Biochemist: Which surface of Cas6, the CRISPR-associated endoribonuclease from Clostridioides difficile, does this antibody Fv cover?

The target sequence: MHKEHEIKENGVIFKTMSPIIVKNKEGKYLDVEDSNYIECLNYIANLTLESIRGSGLRKPLEFIPLNFKKRVLKEKIRGFKEREFYYINAYAGTFFLKGDMEDLNALYKMGIGYRRTENAGMVDILK

The starting Fv, numbered sequentially along each chain: VH: QVQLQQPGAELVKPGASVKLSCKASGYSFLFLLMHWVKQRPGHGLEWIGEIFLYKGTANYNEKIQKKATLTADKSSSTAFMQLSSLTSEDSAVYYCARPVNLLYMGVWGAGTTVTVSS VL: DILLTQSPAILSVSPGERVSFSCRASQSVKLMLHWYQQRTNGSPRLLIKYTTRSVSGIPSRFSGSGSGTDFTLSINSVESEDIANYYCQQSFGDRVTFGSGTKLEIK

The two are predicted to dock like this:
Amino acid sequence: MHKEHEIKENGVIFKTMSPIIVKNKEGKYLDVEDSNYIECLNYIANLTLESIRGSGLRKPLEFIPLNFKKRVLKEKIRGFKEREFYYINAYAGTFFLKGDMEDLNALYKMGIGYRRTENAGMVDILK
Amino acid sequence: QVQLQQPGAELVKPGASVKLSCKASGYSFLFLLMHWVKQRPGHGLEWIGEIFLYKGTANYNEKIQKKATLTADKSSSTAFMQLSSLTSEDSAVYYCARPVNLLYMGVWGAGTTVTVSS
Amino acid sequence: DILLTQSPAILSVSPGERVSFSCRASQSVKLMLHWYQQRTNGSPRLLIKYTTRSVSGIPSRFSGSGSGTDFTLSINSVESEDIANYYCQQSFGDRVTFGSGTKLEIK
Repeated sequence: MHKEHEIKENGVIFKTMSPIIVKNKEGKYLDVEDSNYIECLNYIANLTLESIRGSGLRKPLEFIPLNFKKRVLKEKIRGFKEREFYYINAYAGTFFLKGDMEDLNALYKMGIGYRRTENAGMVDILK
Repeated sequence: QVQLQQPGAELVKPGASVKLSCKASGYSFLFLLMHWVKQRPGHGLEWIGEIFLYKGTANYNEKIQKKATLTADKSSSTAFMQLSSLTSEDSAVYYCARPVNLLYMGVWGAGTTVTVSS
Repeated sequence: DILLTQSPAILSVSPGERVSFSCRASQSVKLMLHWYQQRTNGSPRLLIKYTTRSVSGIPSRFSGSGSGTDFTLSINSVESEDIANYYCQQSFGDRVTFGSGTKLEIK
């Protein structure tokens, strides 16, 4: 059985299967407490939907962290000095997401946030 | 820090129209909703509607007669509400409000007082 | 649209007393219920978000509880600066609605 679950409400509780990464336009990996976290989450979601279906968000997502904890990721700097690393703020756990049903279903299939091609931001429906 | 700038007052005649502005400053403005709220003197808060600044799409309170048209200018980070066919019942303070991070309506403008009198 | 009923319309208490504001929704709004304070001639100010969650800069004497259809805002020791109108607001429905408000008076 594949991840084909039809969300029938404008809200869903998700559990992360991999950490969610949110980044601003200046390249900073955001904490959930940063004042622009929700807007940048929406920006990335909009780009995701434009890429896969040709049109972005129908309306903004409302995001409520439930048990949503920081997971700092350590990454090696490729093609640079040996043993140089950088750190990525990411988050894992449970959260509520409100939005358009079609948007929510698409994001459920494609993931939420930055680096989805590296399997970040994959989610499963909890309720 | 996010701020919403609204003009302080508008005096208009019955039957006329007025266009109220709400200019956002601080952080990015496109991918959240801007809300508009009416408050008549001595009355509570009444939601008028919301606009998604990125798309310019609006959602309105269907319980009241539609007096408002919501628009936005993305380049200036400004939301607008045009009120038409004004009567004395439209005399009120009109607020804009928006989310800031996890705060649903965490930032409010100071409000524009619209007075409709002959 | 989801109707929010606030009761009572006026609460009158002495300084230092505990006070509770009631908000009832006509259908479940899950946890998407918010509380605002509005002092005379001021803009509304967010006190409690998502039923129970604190807002930075708001005194700790303010707290929220409830879920679904029944919600409460509490002030555990009322101060004179708390004289204001208090509104609940839901964000779960397709359209936002506000409660009618409760005025807090200090004796």

Structural biologist: It covers a helix bearing Glu39 and Asn46, the loop from Leu57 to Pro60, and strands carrying Glu62, Ile64, Phe96 and Lys98. These structures and binding effects are model predictions, so experiments might disagree.

Biochemist: What comes of changing heavy-chain phenylalanine 31 to serine and leucine 32 to glutamine?

Structural biologist: Phe31 lies against target Asn42, Tyr43 and Asn46, and Leu32 against Glu39. The predicted loss is large, with no reliable binding pose. Removing the ring probably leaves the helix uncovered, though either change could be responsible.

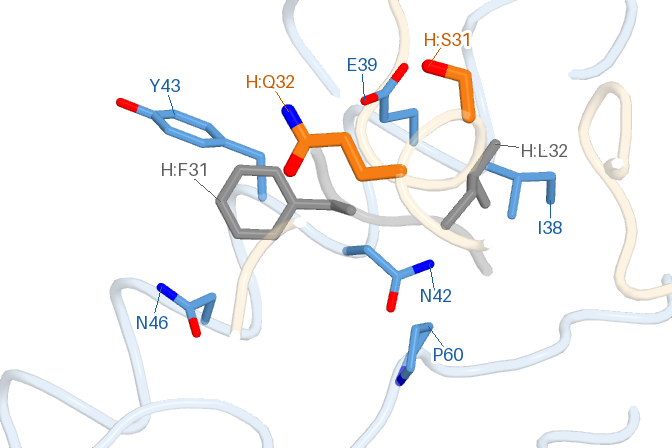
Heavy-chain phenylalanine 31 to serine and leucine 32 to glutamine near target Glu39 and Tyr43, with old side chains gray, new ones orange and target residues blue. These views use one predicted model apiece and draw its polar contacts as dashes; the text counts only contacts that most of the models share.

Biochemist: And heavy-chain tyrosine 54 to serine with leucine 102 to proline?

Structural biologist: Tyr54 hydrogen-bonds to target Glu50, while Leu102 touches Ile38 and Pro65. The variant is inferior by the score. Ser54 reaches nothing, Pro102 keeps only Ile38, and heavy-chain Leu32, Asn101 and Tyr104 lose packing. Proline may distort its CDR-H3 loop.

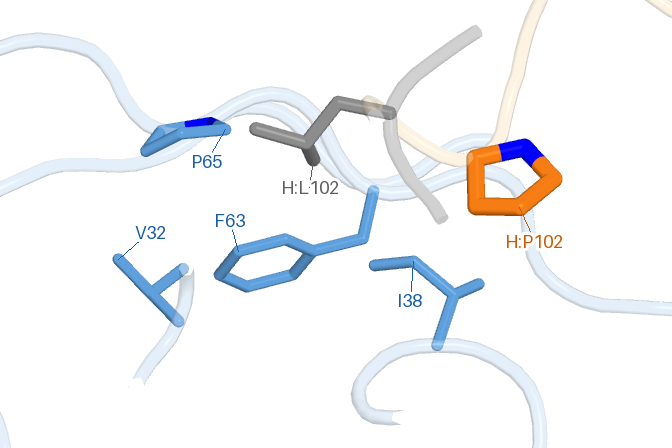
Heavy-chain leucine 102 to proline, with target Ile38 and Pro65.

Biochemist: What about heavy-chain tyrosine 27 to methionine, phenylalanine 52 to tyrosine, lysine 55 to leucine and tyrosine 104 to phenylalanine?

Structural biologist: Tyr27 has no stable contact. Phe52 covers target Leu57 through Pro60, Lys55 hydrogen-bonds to the Leu57 backbone, and Tyr104 meets Glu62. The modelled interface deteriorates sharply, leaving no trustworthy pose. Leucine cannot supply lysine's hydrogen bond, but four changes obscure the cause.

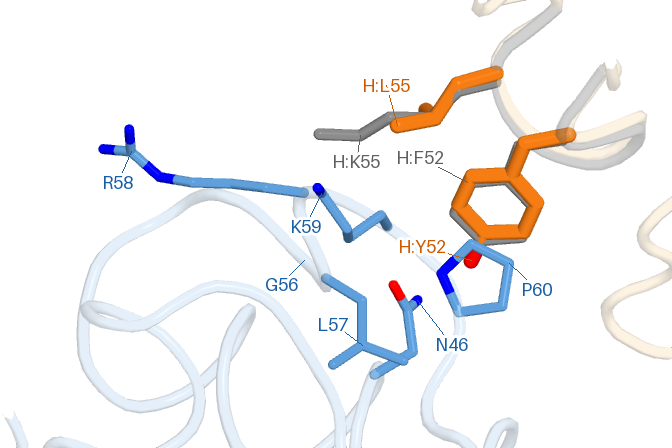
Heavy-chain phenylalanine 52 to tyrosine and lysine 55 to leucine, beside target Leu57 through Pro60.

Biochemist: The next step changes heavy-chain tyrosine 27 to phenylalanine, phenylalanine 31 to tyrosine and asparagine 101 to leucine, plus light-chain glycine 93 to valine. What happens?

Structural biologist: Tyr27 is unengaged and Phe31 sits on the target helix. Asn101 hydrogen-bonds to the target backbone from Val32 to Ser35, and Gly93's backbone bonds to target Lys98. This variant is far inferior by the score, and its placement is uncertain. Leucine lacks asparagine's polar amide, and valine may strain a backbone that suits glycine.

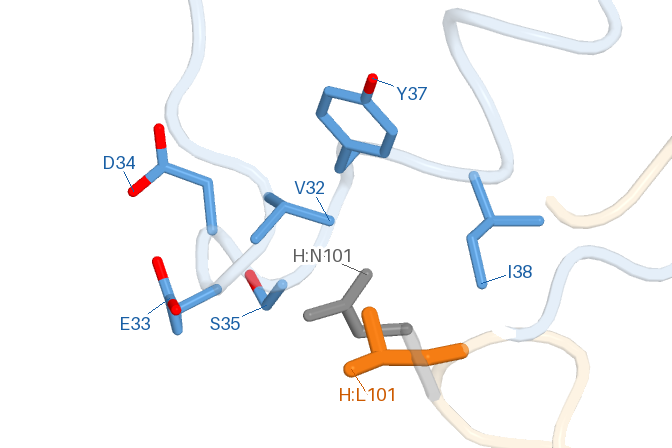
Heavy-chain asparagine 101 to leucine, beside target Val32 through Ser35.

Biochemist: Suppose heavy-chain phenylalanine 31 goes to isoleucine and asparagine 101 to arginine?

Structural biologist: Those residues meet the target helix and the backbone around Ser35, respectively. A large predicted loss follows, without a dependable pose. Arginine may be too long for that space, or isoleucine may cover the helix less well than a flat ring.

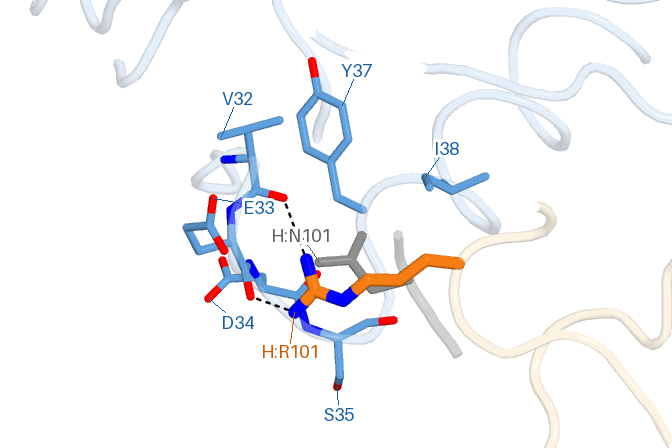
Heavy-chain asparagine 101 to arginine, with target Glu33, Asp34 and Ser35.

Biochemist: How about heavy-chain serine 28 to threonine, leucine 32 to threonine and leucine 102 to serine, with light-chain arginine 53 to glutamine?

Structural biologist: Ser28 grazes target Glu39, Leu32 rests on it, Leu102 touches Ile38 and Pro65, and Arg53 bonds to the Pro65 backbone. The score is essentially level, so the parent sequence stays. Thr28 and Gln53 make no lasting contact, Thr32 skims target Pro60, and Ser102 hydrogen-bonds to Glu62. That bond may offset the losses.

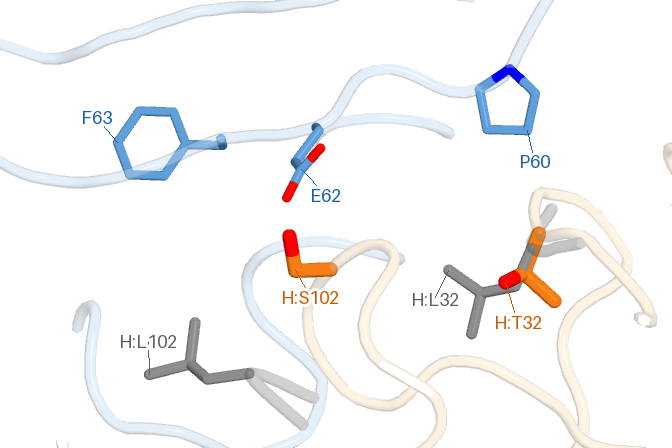
Heavy-chain leucine 102 to serine and leucine 32 to threonine, with target Pro60, Glu62 and Phe63.

Biochemist: And heavy-chain leucine 33 to arginine with phenylalanine 52 to serine?

Structural biologist: Both touch target Pro60, and Phe52 also spans Leu57 to Lys59. The modelled interface deteriorates greatly, and no convincing pose emerges. The pair probably strips away nonpolar cover while bringing positive charge near target Arg58 and Lys59.

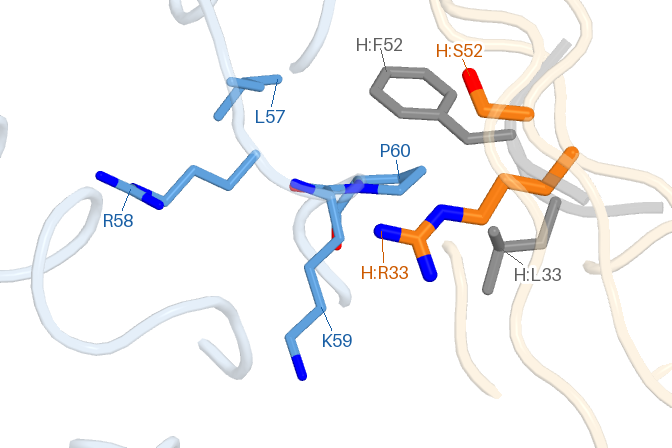
Heavy-chain phenylalanine 52 to serine and leucine 33 to arginine, beside target Leu57 through Pro60.

Biochemist: What follows from heavy-chain phenylalanine 29 to asparagine and phenylalanine 31 to tyrosine, with light-chain leucine 31 to phenylalanine and serine 91 to asparagine?

Structural biologist: Heavy-chain Phe29 bonds through its backbone to target Glu39, beside Phe31 on the helix. Light-chain Leu31 is unengaged, and Ser91's backbone bonds to target Lys98. This brings a predicted gain and becomes the parent sequence.

Heavy-chain Asn29 rests on target Glu39, Tyr27 now hydrogen-bonds to it, and Tyr31 retains the helix contacts. Light-chain Phe31 reaches target Ile64 and Phe96, while Asn91 adds a bond to Glu62, although Met32 leaves that glutamate. A ring on a hydrophobic patch and donors for the carboxylates plausibly help, but no change is isolated.

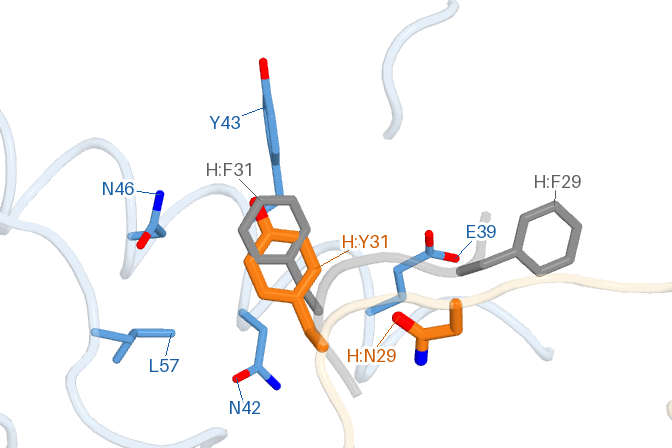
Heavy-chain phenylalanine 31 to tyrosine and phenylalanine 29 to asparagine, with target Glu39, Asn42, Tyr43 and Asn46.

Biochemist: From there, what about heavy-chain phenylalanine 52 to isoleucine and light-chain aspartate 94 to tryptophan?

Structural biologist: Phe52 covers the target's Leu57 loop, and Asp94 hydrogen-bonds to Asn10. By the score, the result is far inferior. Trp94 spreads over target Asn10, Lys59 and Lys98 through Asp100, and light-chain Met32 regains Glu62. However, Ile52 holds only Pro60, and heavy-chain Tyr27 loses its Glu39 bond. Tryptophan on polar, charged surface seems a poor trade for the lost ring.

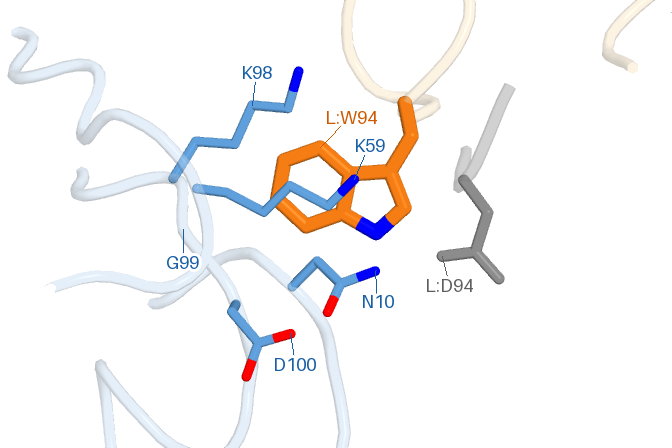
Light-chain aspartate 94 to tryptophan, with target Asn10, Lys59, Lys98 and Asp100.

Biochemist: And heavy-chain leucine 33 to phenylalanine with leucine 102 to asparagine?

Structural biologist: Leu33 touches target Pro60, and Leu102 by now touches only Ile38. The modelled interface improves, and both changes carry forward. Phe33 covers Lys59 as well as Pro60, while Asn102 keeps Ile38. The broader ring may suit proline and lysine's hydrocarbon stem, though the credit cannot be divided.

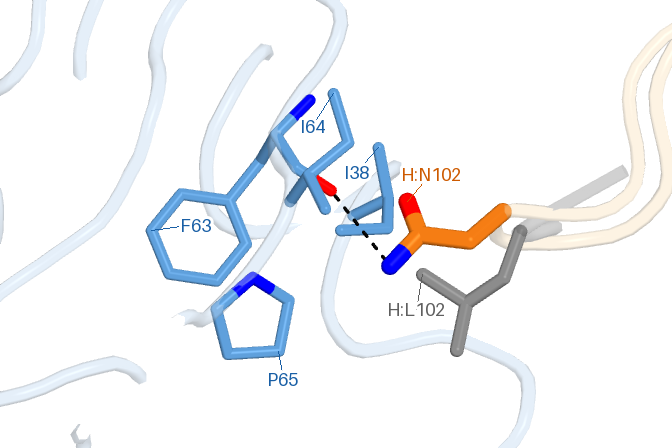
Heavy-chain leucine 102 to asparagine, with target Ile38, Ile64 and Pro65.

Biochemist: How does heavy-chain asparagine 101 to phenylalanine fare with light-chain phenylalanine 92 to glutamine?

Structural biologist: Asn101 now simply rests against target Ser35, and Phe92 brushes Lys98. The predicted loss is large, with the pose unresolved. This echoes leucine and arginine at 101, suggesting limited room, although each comes with other changes.

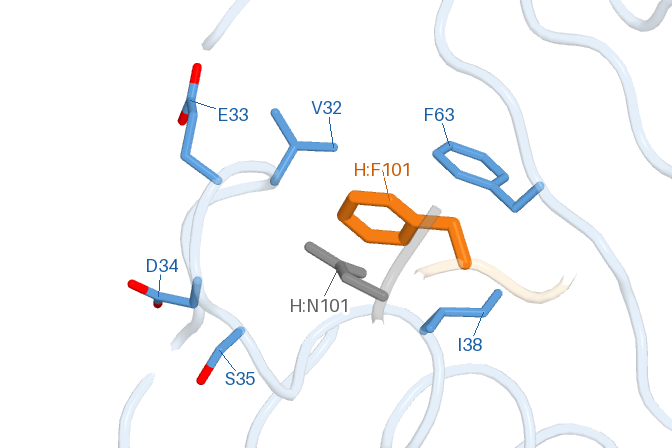
Heavy-chain asparagine 101 to phenylalanine, with target Asp34, Ser35 and Ile38.

Biochemist: What about heavy-chain phenylalanine 52 to tyrosine and asparagine 101 to glycine?

Structural biologist: Phe52 spans target Leu57 through Pro60, and Asn101 meets Ser35. The score hardly moves, and the parent sequence is retained. Tyr52 keeps Arg58 through Pro60, Gly101 grazes Ser35 and Ile38, and heavy-chain Asn102 leaves Ile38. Apparently either ring serves at 52, and small size matters more than the amide at 101.

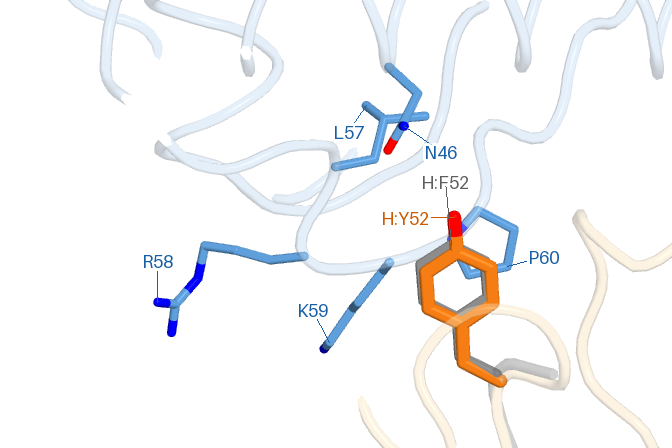
Heavy-chain phenylalanine 52 to tyrosine, beside target Leu57 through Pro60.

Biochemist: And heavy-chain leucine 32 to valine with leucine 103 to asparagine?

Structural biologist: Leu32 now only skims target Pro60, and Leu103 has no regular partner. The variant is superior by the score and becomes the parent sequence. Val32 still skims Pro60, Asn103 stays unengaged, and heavy-chain Asn102 shifts from target Ile38 to Ile64. These contacts do not explain the gain.

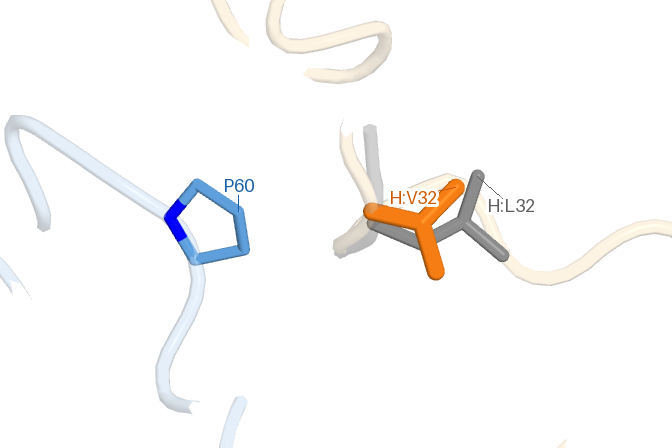
Heavy-chain leucine 32 to valine, near target Pro60.

Biochemist: What happens with heavy-chain tyrosine 54 to arginine and light-chain aspartate 94 to arginine?

Structural biologist: Tyr54 now lies against target Asn46 and hydrogen-bonds to it, while Asp94 bonds to Asn10. The prediction is about unchanged, so neither is kept. Each arginine only brushes the old partner, and light-chain Lys30 loses its salt bridge with target Glu9. These polar contacts may contribute little.

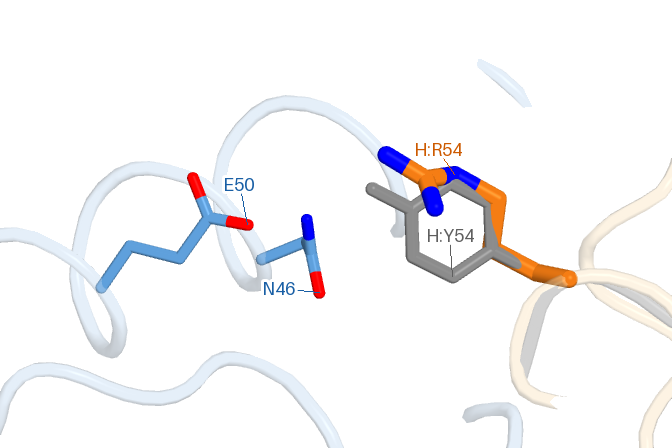
Heavy-chain tyrosine 54 to arginine, with target Asn46 and Glu50.

Biochemist: Which design is best overall?

Structural biologist: It carries heavy-chain Asn29, Tyr31, Val32, Phe33, Asn102 and Asn103, with light-chain Phe31 and Asn91. It is far superior to the start by the score, with a confidently modelled interface.

Its sequence: VH: QVQLQQPGAELVKPGASVKLSCKASGYSNLYVFMHWVKQRPGHGLEWIGEIFLYKGTANYNEKIQKKATLTADKSSSTAFMQLSSLTSEDSAVYYCARPVNNNYMGVWGAGTTVTVSS VL: DILLTQSPAILSVSPGERVSFSCRASQSVKFMLHWYQQRTNGSPRLLIKYTTRSVSGIPSRFSGSGSGTDFTLSINSVESEDIANYYCQQNFGDRVTFGSGTKLEIK

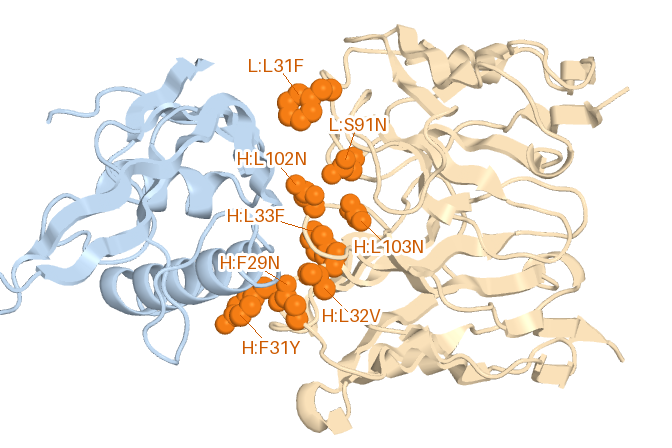
The final complex, with the target pale blue, the binder pale orange and side chains that differ from the start as orange spheres.

Biochemist: So what does this target want from a binder?

Structural biologist: The predictions favor aromatic rings: heavy-chain 31 on the target helix, heavy-chain 33 and 52 over the Leu57 to Pro60 loop, and light-chain 31 on target Ile64 and Phe96. They also favor hydrogen-bond donors, with heavy-chain Tyr27 facing target Glu39, heavy-chain Lys55 facing the Leu57 backbone, and light-chain Tyr50 and Asn91 facing Glu62. Heavy-chain 101 appears to need a small residue, while 32 and 102 accept smaller or polar ones.

Since every step combines changes, the cautions are inferences too. The predictions argue against removing the rings at heavy-chain 31 or 52, and against arginine at 33, bulk at 101 or proline at 102 in that chain.